Side-chain substitutions in a minibinder for a bacterial Rrf2 family transcriptional regulator

Target sequence: MNLSTKGRYGLRAMVELALHYGEGPILLKEIAKRQEISEKYLEQLIIPLKIASMVKSTRGAHGGYELTVPPEQIKVYEVIQVLEGSLAPVGCIDNPTICPRSSTCVTRDLWMRMKQSMVKVLNSITLAELAEQQKSRQRTGNLMYHI

Starting binder sequence: SAALKRRIRRMIAAARRFEENGEDVADKLDEEGNDADDEGMDADDMSPEQQLRQQVRKFKKMPPEVFRRMLRRRLRLLQ

This is the structural model for those sequences.
């Protein structure tokens, strides 16, 4: 199971885009600043998201990046799939033929259940829900620090 | 273009049929996305046809429902 920095930082970038959806494009530099991601790494993360048609860019002085659809229509599962690919803990889950024991292996069944549980969690949450959770925590955190 | 939109709609229908039948869509879509000439190219510099080929090549092995949603988003962007 390999949720790399690519998946983690790419999802943070997508949350920032969700927070600004409907307000016009946002500059790469601003996304990088708010989510504390280097601009160079963010440029790399954006490439597959644009190919996936989740993000679009606009050129020019008033350009930037924005989501292609409302964040309510994007499951976190989709974002992770674009950025990480397979979520299988071991190779035989996605390719049963690489191990002759795949049909009878009890430990393979365990790894299959782990994959399915992860998919269920990621598919239960929309990008909009993560964005709302971030807004809520920022409001709560600010209040707690000033009491 | 209307021709490109029709092609995308046919791909969406094919992906749904494969999902319903439990078939692997990747082998059936290899022809559509098997062009390496645009590898590494910025999507902003590509034609809509090149962008579709790159999308298919990169994501054809995804779960069919995820891939169908990608294609629907692309179709919406062309409108």
């Amino acid at each position: 199971m390999n949720l790399s920095t690519k998946g983690r930082y790419g999802l943070r970038a997508m949350v920032e885009l969700a927070l600004h959806y409907g307000e016009g494009p946002i500059l790469l530099k601003e996304i990088a600043k708010r989510q504390e991601i280097s601009e160079k790494y963010l440029e790399q993360l954006i490439i597959p998201l644009k190919i996936a048609s989740m993000v679009k860019s606009t050129r020019g002085a008033h350009g930037g990046y924005e989501l292609t659809v409302p964040p309510e229509q994007i499951k976190v599962y989709e974002v992770i799939q674009v950025l990480e690919g397979s979520l299988a803990p071991v190779g035989c889950i996605d390719n049963p033929t690489i191990c002759p024991r795949s049909s009878t292996c009890v430990t393979r069944d365990l790894w299959m259940r782990m994959k399915q549980s992860m998919v269920k969690v990621l598919n239960s949450i929309t990008l909009a829900e993560l964005a709302e959770q971030q807004k809520s925590r920022q409001r709560t955190g600010n209040l707690m620090y000033h009491i | 273009s209307a021709a490109l939109k029709r092609r995308i709609r046919r791909m969406i229908a094919a992906a749904r049929r494969f999902e319903e039948n439990g078939e692997d869509v990747a082998d059936k879509l290899d022809e559509e996305g098997n062009d390496a000439d645009d590898e590494g190219m910025d999507a902003d510099d590509m034609s809509p046809e090149q962008q579709l080929r790159q999308q298919v090549r990169k994501f054809k092995k995804m779960p069919p429902e995820v891939f169908r949603r990608m294609l629907r988003r692309r179709l919406r962007l062309l409108q």

Every structure and outcome here is a computed prediction, not a measurement.

1. Problem: In the starting binder, the first baseline, Val66 in helix 3 rests against target Tyr77, and binder Arg69 forms a salt bridge with target Glu78. How do V66N and R69Y affect predicted binding? Solution: The design is expected to fall far short of the baseline. No reliable complex emerges; losing a nonpolar contact and a charge pair together may be why.

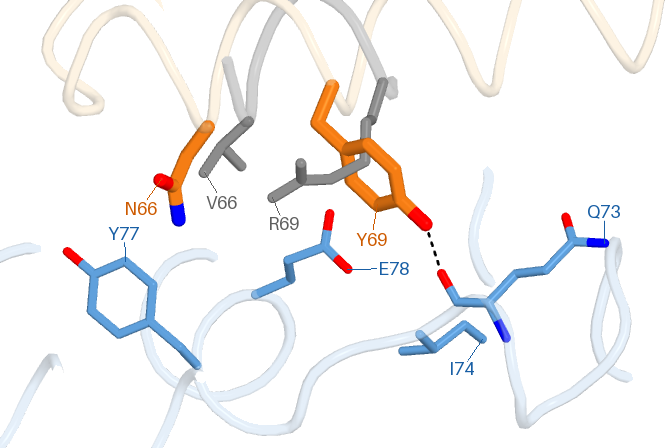
V66N and R69Y, old side chains gray and new ones orange, with target Gln73, Ile74, Tyr77 and Glu78 in blue. The close-ups each come from a single predicted structure, whose polar contacts are dashed; the description keeps to bonds found in a majority of the models.

2. Problem: Binder loop residue Asp44 bonds with target Lys50, Ser57 and Arg59. In helix 2, binder Gln55 hydrogen-bonds to target Ile51 and Ser53, and binder Phe59 covers target Ile51, Ala52 and Val82. Do D44I, Q55L and F59Q make modelled binding tighter or looser? Solution: Much looser, by prediction, with no dependable placement. Stripping charge from a polar site while putting an amide on a hydrophobic patch probably mismatches both.

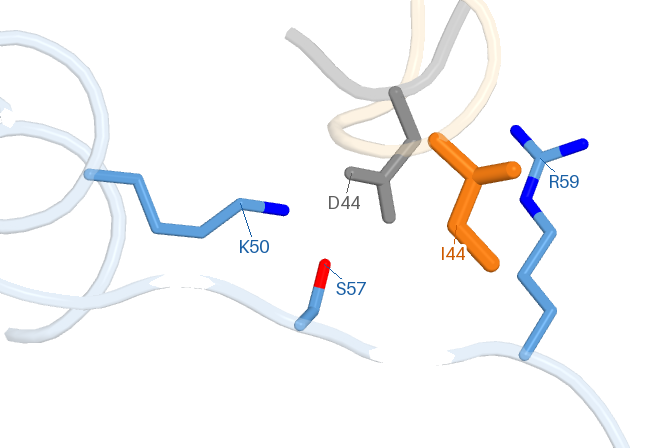
D44I, overlaid on the baseline pose, with target Lys50, Ser57 and Arg59.

3. Problem: Binder Lys58 lies against target Pro48 and Ile51, and binder Met70 against target Ala52. Do K58I and M70W help or harm? Solution: They harm predicted binding. Binder Ile58 shifts to target Val82, while binder Trp70 only grazes target Ala52. The bulky ring may fit poorly, though the substitutions are not tested separately.

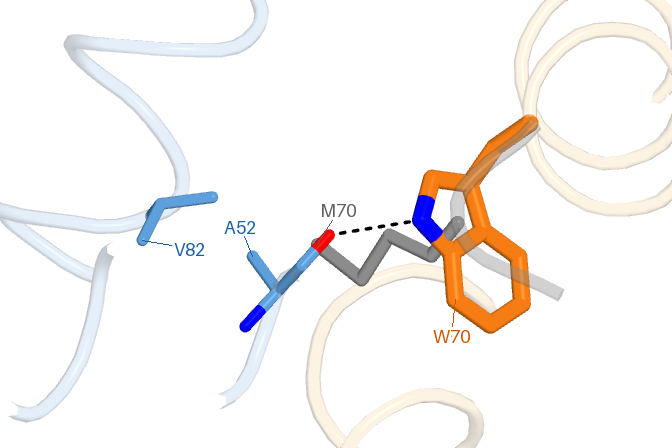
M70W with target Ala52 and Val82.

4. Problem: Binder Gln55, Lys58 and Phe59 all touch target Ile51. Judging by predicted affinity, is a design with Q55M, K58H and F59R worth synthesizing? Solution: No, it is expected to bind far worse. No convincing bound arrangement appears. One plausible cost is placing charged arginine on the nonpolar surface that phenylalanine covered.

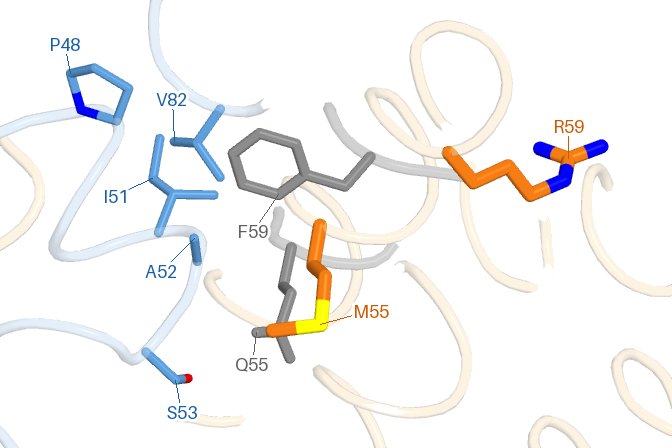
Q55M and F59R with target Pro48, Ile51, Ala52, Ser53 and Val82.

5. Problem: Binder loop residue Ala43 hardly reaches target Lys50, and binder Met70 meets target Ala52. Is the design with A43V and M70L expected to bind less well? Solution: No, it is predicted to bind better and becomes the baseline. Valine now presses on target Lys50 and leucine keeps the target Ala52 contact, although binder Gln55 loses its hydrogen bonds. Added nonpolar surface and a less flexible side chain may improve the fit.

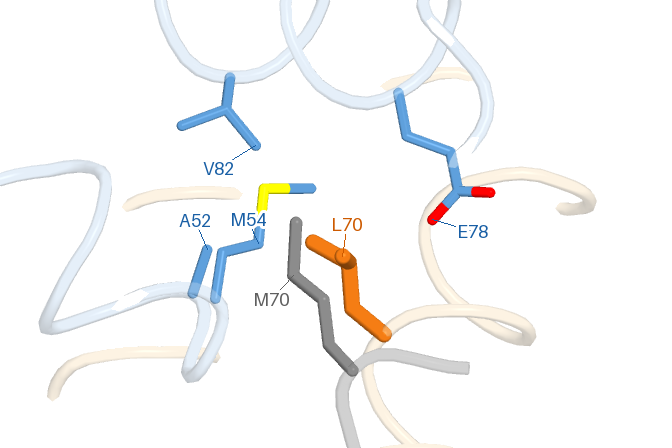
M70L with target Ala52, Met54, Glu78 and Val82.

6. Problem: Binder Phe18 in helix 1 has no lasting target contact, while binder loop residue Met62 touches target Gln81 and Val82. What do F18A and M62L do? Solution: The design is predicted to outperform the baseline, and both substitutions carry forward. Binder Leu62 meets target Gln81 and Gly85, and binder Leu70 now reaches target Val82. Snugger packing may explain this, though F18A could act indirectly.

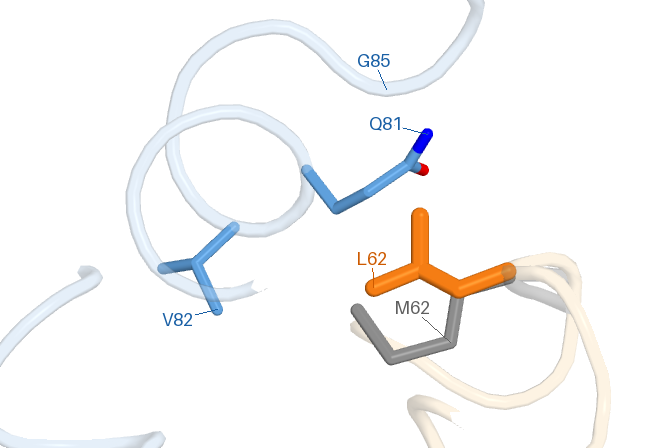
M62L with target Gln81, Val82 and Gly85.

7. Problem: Binder Gln54 grazes target Ile51, and binder Arg72 has no stable target partner. Binder Arg73 touches target Val69, bonds to the target's Gln73 backbone and pairs with its Glu78. Is predicted binding tighter or looser with Q54A, R72E and R73Y? Solution: Tighter, as modelled, making this the baseline. Binder Tyr73 keeps those partners, trading the salt bridge for a hydrogen bond, and also covers target Ser53 and Met54. A ring with a polar tip seems suited to this mixed surface, though the other substitutions may contribute.

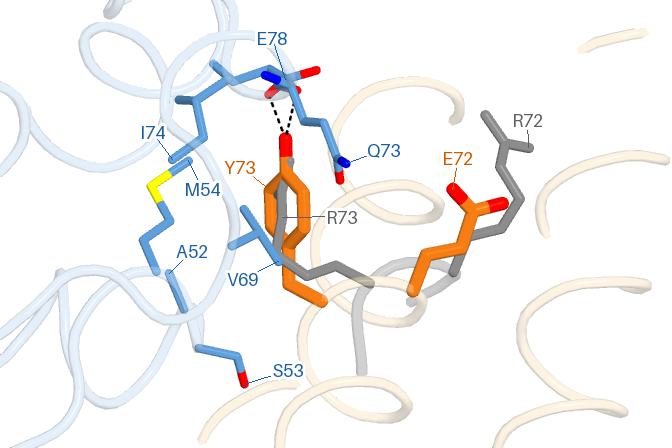
R73Y and R72E with target Ser53, Met54, Val69, Gln73 and Glu78.

8. Problem: In helix 3, binder Arg74 hydrogen-bonds to the target's Ser53 and Ile51 backbone, and binder Leu77 touches target Lys56. Do R74E and L77Y help or harm? Solution: They are expected to harm binding. Tyrosine adds contact with target Thr68, but glutamate retains only the bond to target Ser53, probably because it cannot donate to a backbone carbonyl.

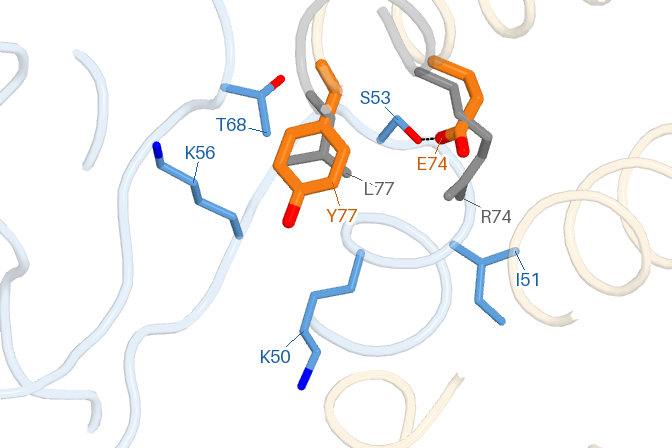
R74E and L77Y with target Ile51, Ser53, Lys56 and Thr68.

9. Problem: Binder Asp44 bonds with target Lys50 and Ser57, binder Ala54 skims target Ile51, and binder Leu70 spans target Ala52 and Val82. Is a design with D44E, A54V and L70A worth making? Solution: No, it is predicted to bind worse. Glutamate preserves both bonds and valine reaches target Ile51, but alanine loses target Val82. A gap in the hydrophobic packing may outweigh the gains.

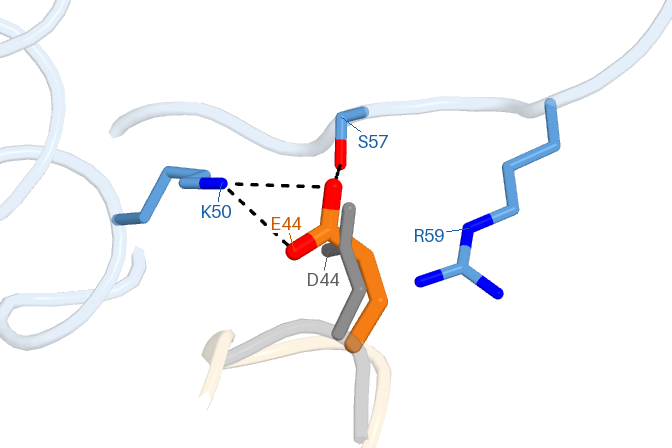
D44E with target Lys50, Ser57 and Arg59.

10. Problem: Binder Phe59 and Leu70 together cover target Pro48, Ile51, Ala52 and Val82, and binder Pro63 meets target Gln81. Is the design with F59W, P63M and L70M expected to bind less well? Solution: Yes, far less well in the prediction. Binder Trp59 and Met70 keep the same partners, while binder Met63 scarcely reaches target Gln81 and binder Lys58 leaves target Ile51. These changes hardly explain so large a drop; proline's rigidity may matter to the loop.

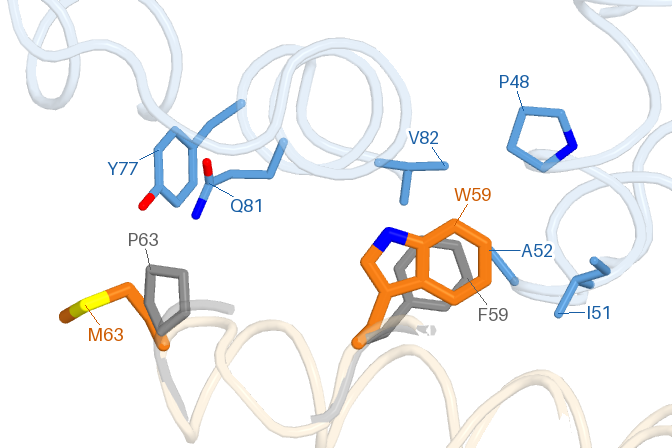
F59W and P63M with target Pro48, Ile51, Ala52, Tyr77, Gln81 and Val82.

11. Problem: Binder Asp45 pairs with target Arg59, while binder Arg76 touches target Val69 and hydrogen-bonds to target Gln73. How does a design with D45A and R76L compare? Solution: It is predicted to roughly match the baseline, which stays. Both polar links vanish while leucine still meets target Val69, suggesting that those links add little.

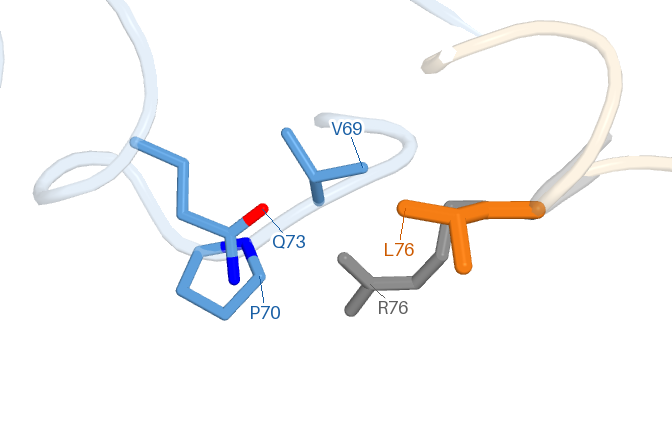
R76L with target Val69, Pro70 and Gln73.

12. Problem: Binder Asp44 holds target Lys50 and Ser57, while binder Lys58 and Leu70 line the target's hydrophobic patch. Do D44P, K58N and L70F tighten or loosen modelled binding? Solution: They are predicted to loosen it greatly, leaving no trustworthy pose. Likely reasons are that proline cannot replace the salt bridge, asparagine offers less nonpolar surface, and phenylalanine may crowd the site.

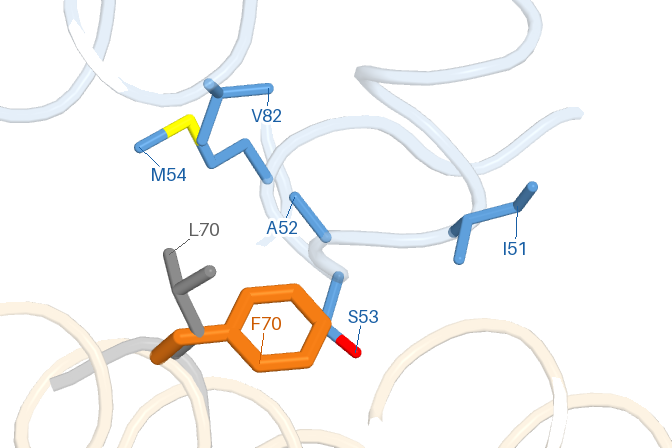
L70F, overlaid on the baseline pose, with target Ile51, Ala52, Ser53, Met54 and Val82.

13. Problem: Binder Val43 touches target Lys50 and Ile51, binder Leu62 meets target Gln81, and binder Tyr73 bonds to target Gln73 and Glu78. Do V43L, L62F and Y73T help or harm? Solution: They severely harm computed binding. Leucine and phenylalanine keep the old partners, but threonine loses the hydrogen bonds and most packing. It is probably too short to put its hydroxyl where tyrosine does.

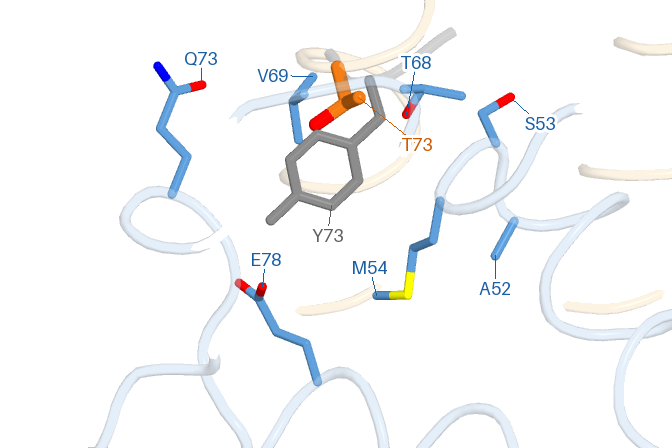
Y73T with target Ser53, Met54, Thr68, Val69, Gln73 and Glu78.

14. Problem: Binder Met11 in helix 1 makes no persistent target contact, whereas binder Phe59 covers target Pro48, Ile51, Ala52 and Val82. Is a design with M11L and F59H worth synthesizing? Solution: No, its predicted binding is weaker. Histidine loses target Pro48 and Val82, suggesting that a smaller, more polar ring covers this patch poorly.

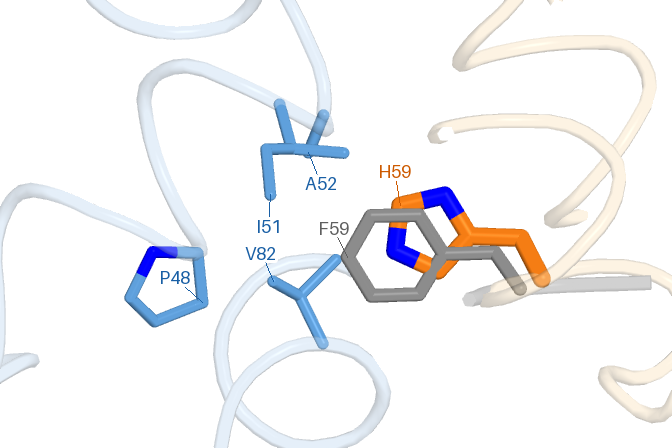
F59H with target Pro48, Ile51, Ala52 and Val82.

15. Problem: Binder Arg69 bonds to target Gln73 and Glu78, binder Arg74 bonds to target Ile51 and Ser53, and binder Leu77 touches target Lys56. Is the design with R69M, R74K and L77F expected to bind less well? Solution: Yes, the prediction is weaker binding. Methionine still touches target Glu78 and phenylalanine adds target Thr68, but both arginines' polar bonds disappear. New hydrogen bonds from binder Gln55 apparently do not compensate.

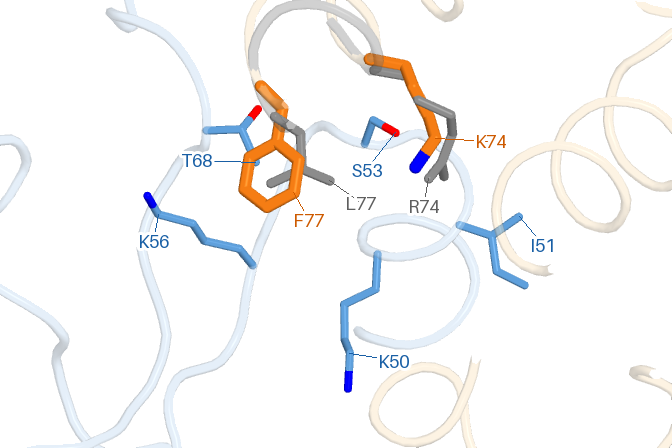
R74K and L77F with target Ile51, Ser53, Lys56 and Thr68.

16. Problem: Binder Phe59 covers the target's hydrophobic patch, and binder Tyr73 lies across target Ser53, Met54 and Val69. How do F59H and Y73R affect computed binding? Solution: The design is expected to underperform the baseline. Arginine regains the salt bridge to target Glu78 but leaves target Ser53 and Met54, and histidine again covers less. Reduced packing is a plausible cause, though arginine's share is unclear.

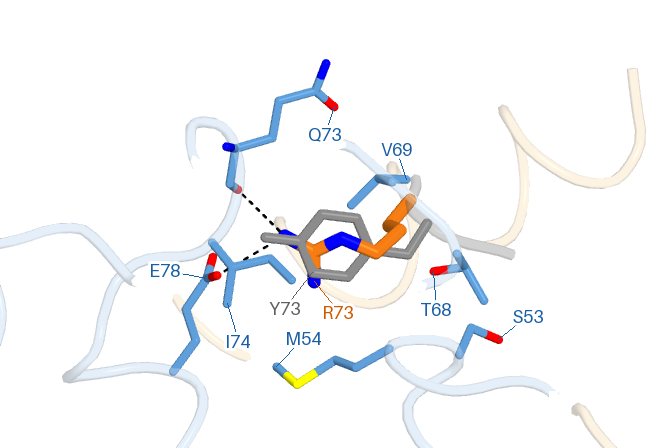
Y73R with target Ser53, Met54, Val69, Gln73 and Glu78.

17. Problem: Binder Gln55 only brushes the target, while binder Tyr73 and Arg74 between them hydrogen-bond to target Gln73, Glu78, Ile51 and Ser53. Is predicted binding tighter or looser with Q55N, Y73H and R74H? Solution: Far looser, as computed. Asparagine bonds to the target's Ile51 backbone, but the histidines keep only the hydrogen bond to target Ser53, probably for lack of reach.

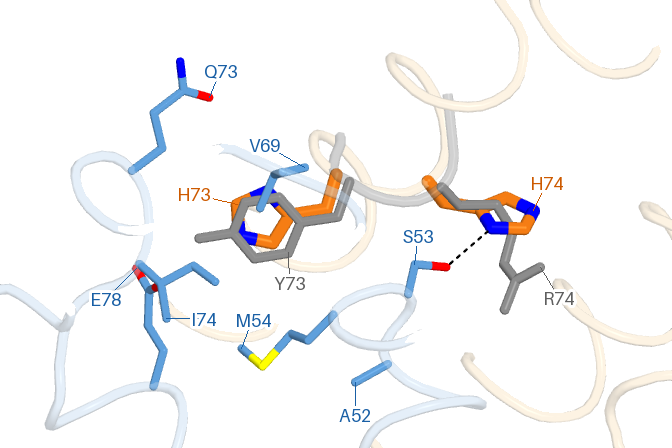
Y73H and R74H with target Ser53, Met54, Val69, Gln73 and Glu78.

18. Problem: Binder Leu62 rests on target Gln81, and binder Arg74 bonds to target Ile51 and Ser53. Do L62F and R74M help or harm? Solution: They greatly harm predicted binding, and no credible complex forms. Methionine cannot supply arginine's hydrogen bonds, a likely cost, and the larger phenylalanine may also disturb the loop.

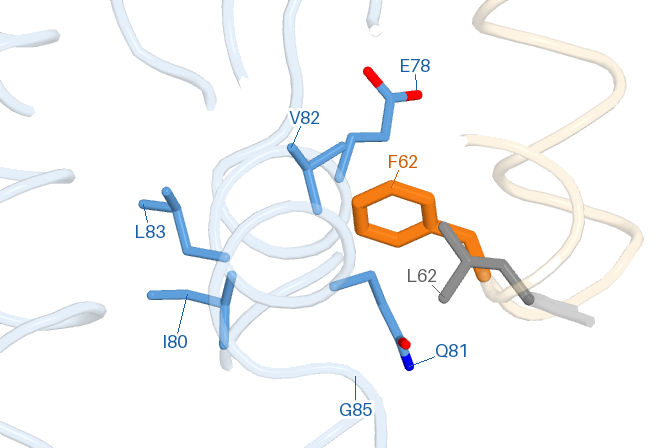
L62F, overlaid on the baseline pose, with target Glu78, Gln81, Val82 and Gly85.

The best overall is design 7, which carries F18A, A43V, Q54A, M62L, M70L, R72E and R73Y. It is predicted to bind far better than the start, with a confidently modelled interface.

Final binder sequence: SAALKRRIRRMIAAARRAEENGEDVADKLDEEGNDADDEGMDVDDMSPEQQLRAQVRKFKKLPPEVFRRLLEYRLRLLQ

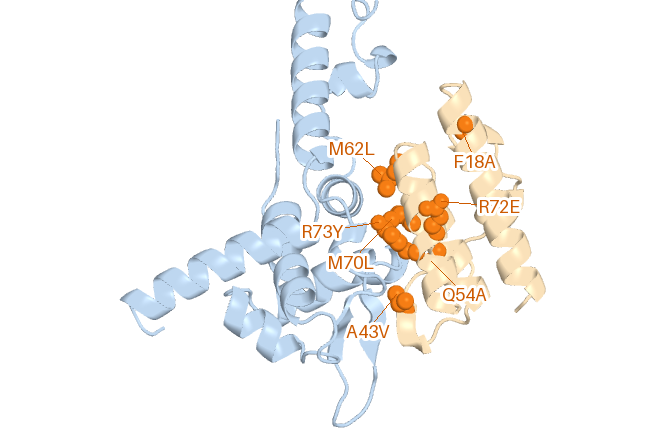
The final complex, with the target pale blue, the binder pale orange and side chains that differ from the start as orange spheres.

The predictions favor a binder that covers target Pro48, Ile51, Ala52 and Val82 with well-sized nonpolar groups: binder Phe59, Leu70 and the carbon chain of Lys58, flanked by Val43, Leu62, Pro63 and Val66. They favor tyrosine at binder position 73, combining broad packing with hydrogen bonds. Around these, they prefer an acid at binder position 44 facing target Lys50, and arginines at binder positions 69 and 74 to reach target Glu78, Ser53 and nearby backbone. Binder Asp45 and Arg76 appear more replaceable.

Because substitutions come in groups, each preference is an inference. The predictions argue against polar replacements at binder position 59, very small or aromatic side chains at 70, phenylalanine at 62, short side chains at 73, and giving up arginine at 69 or 74.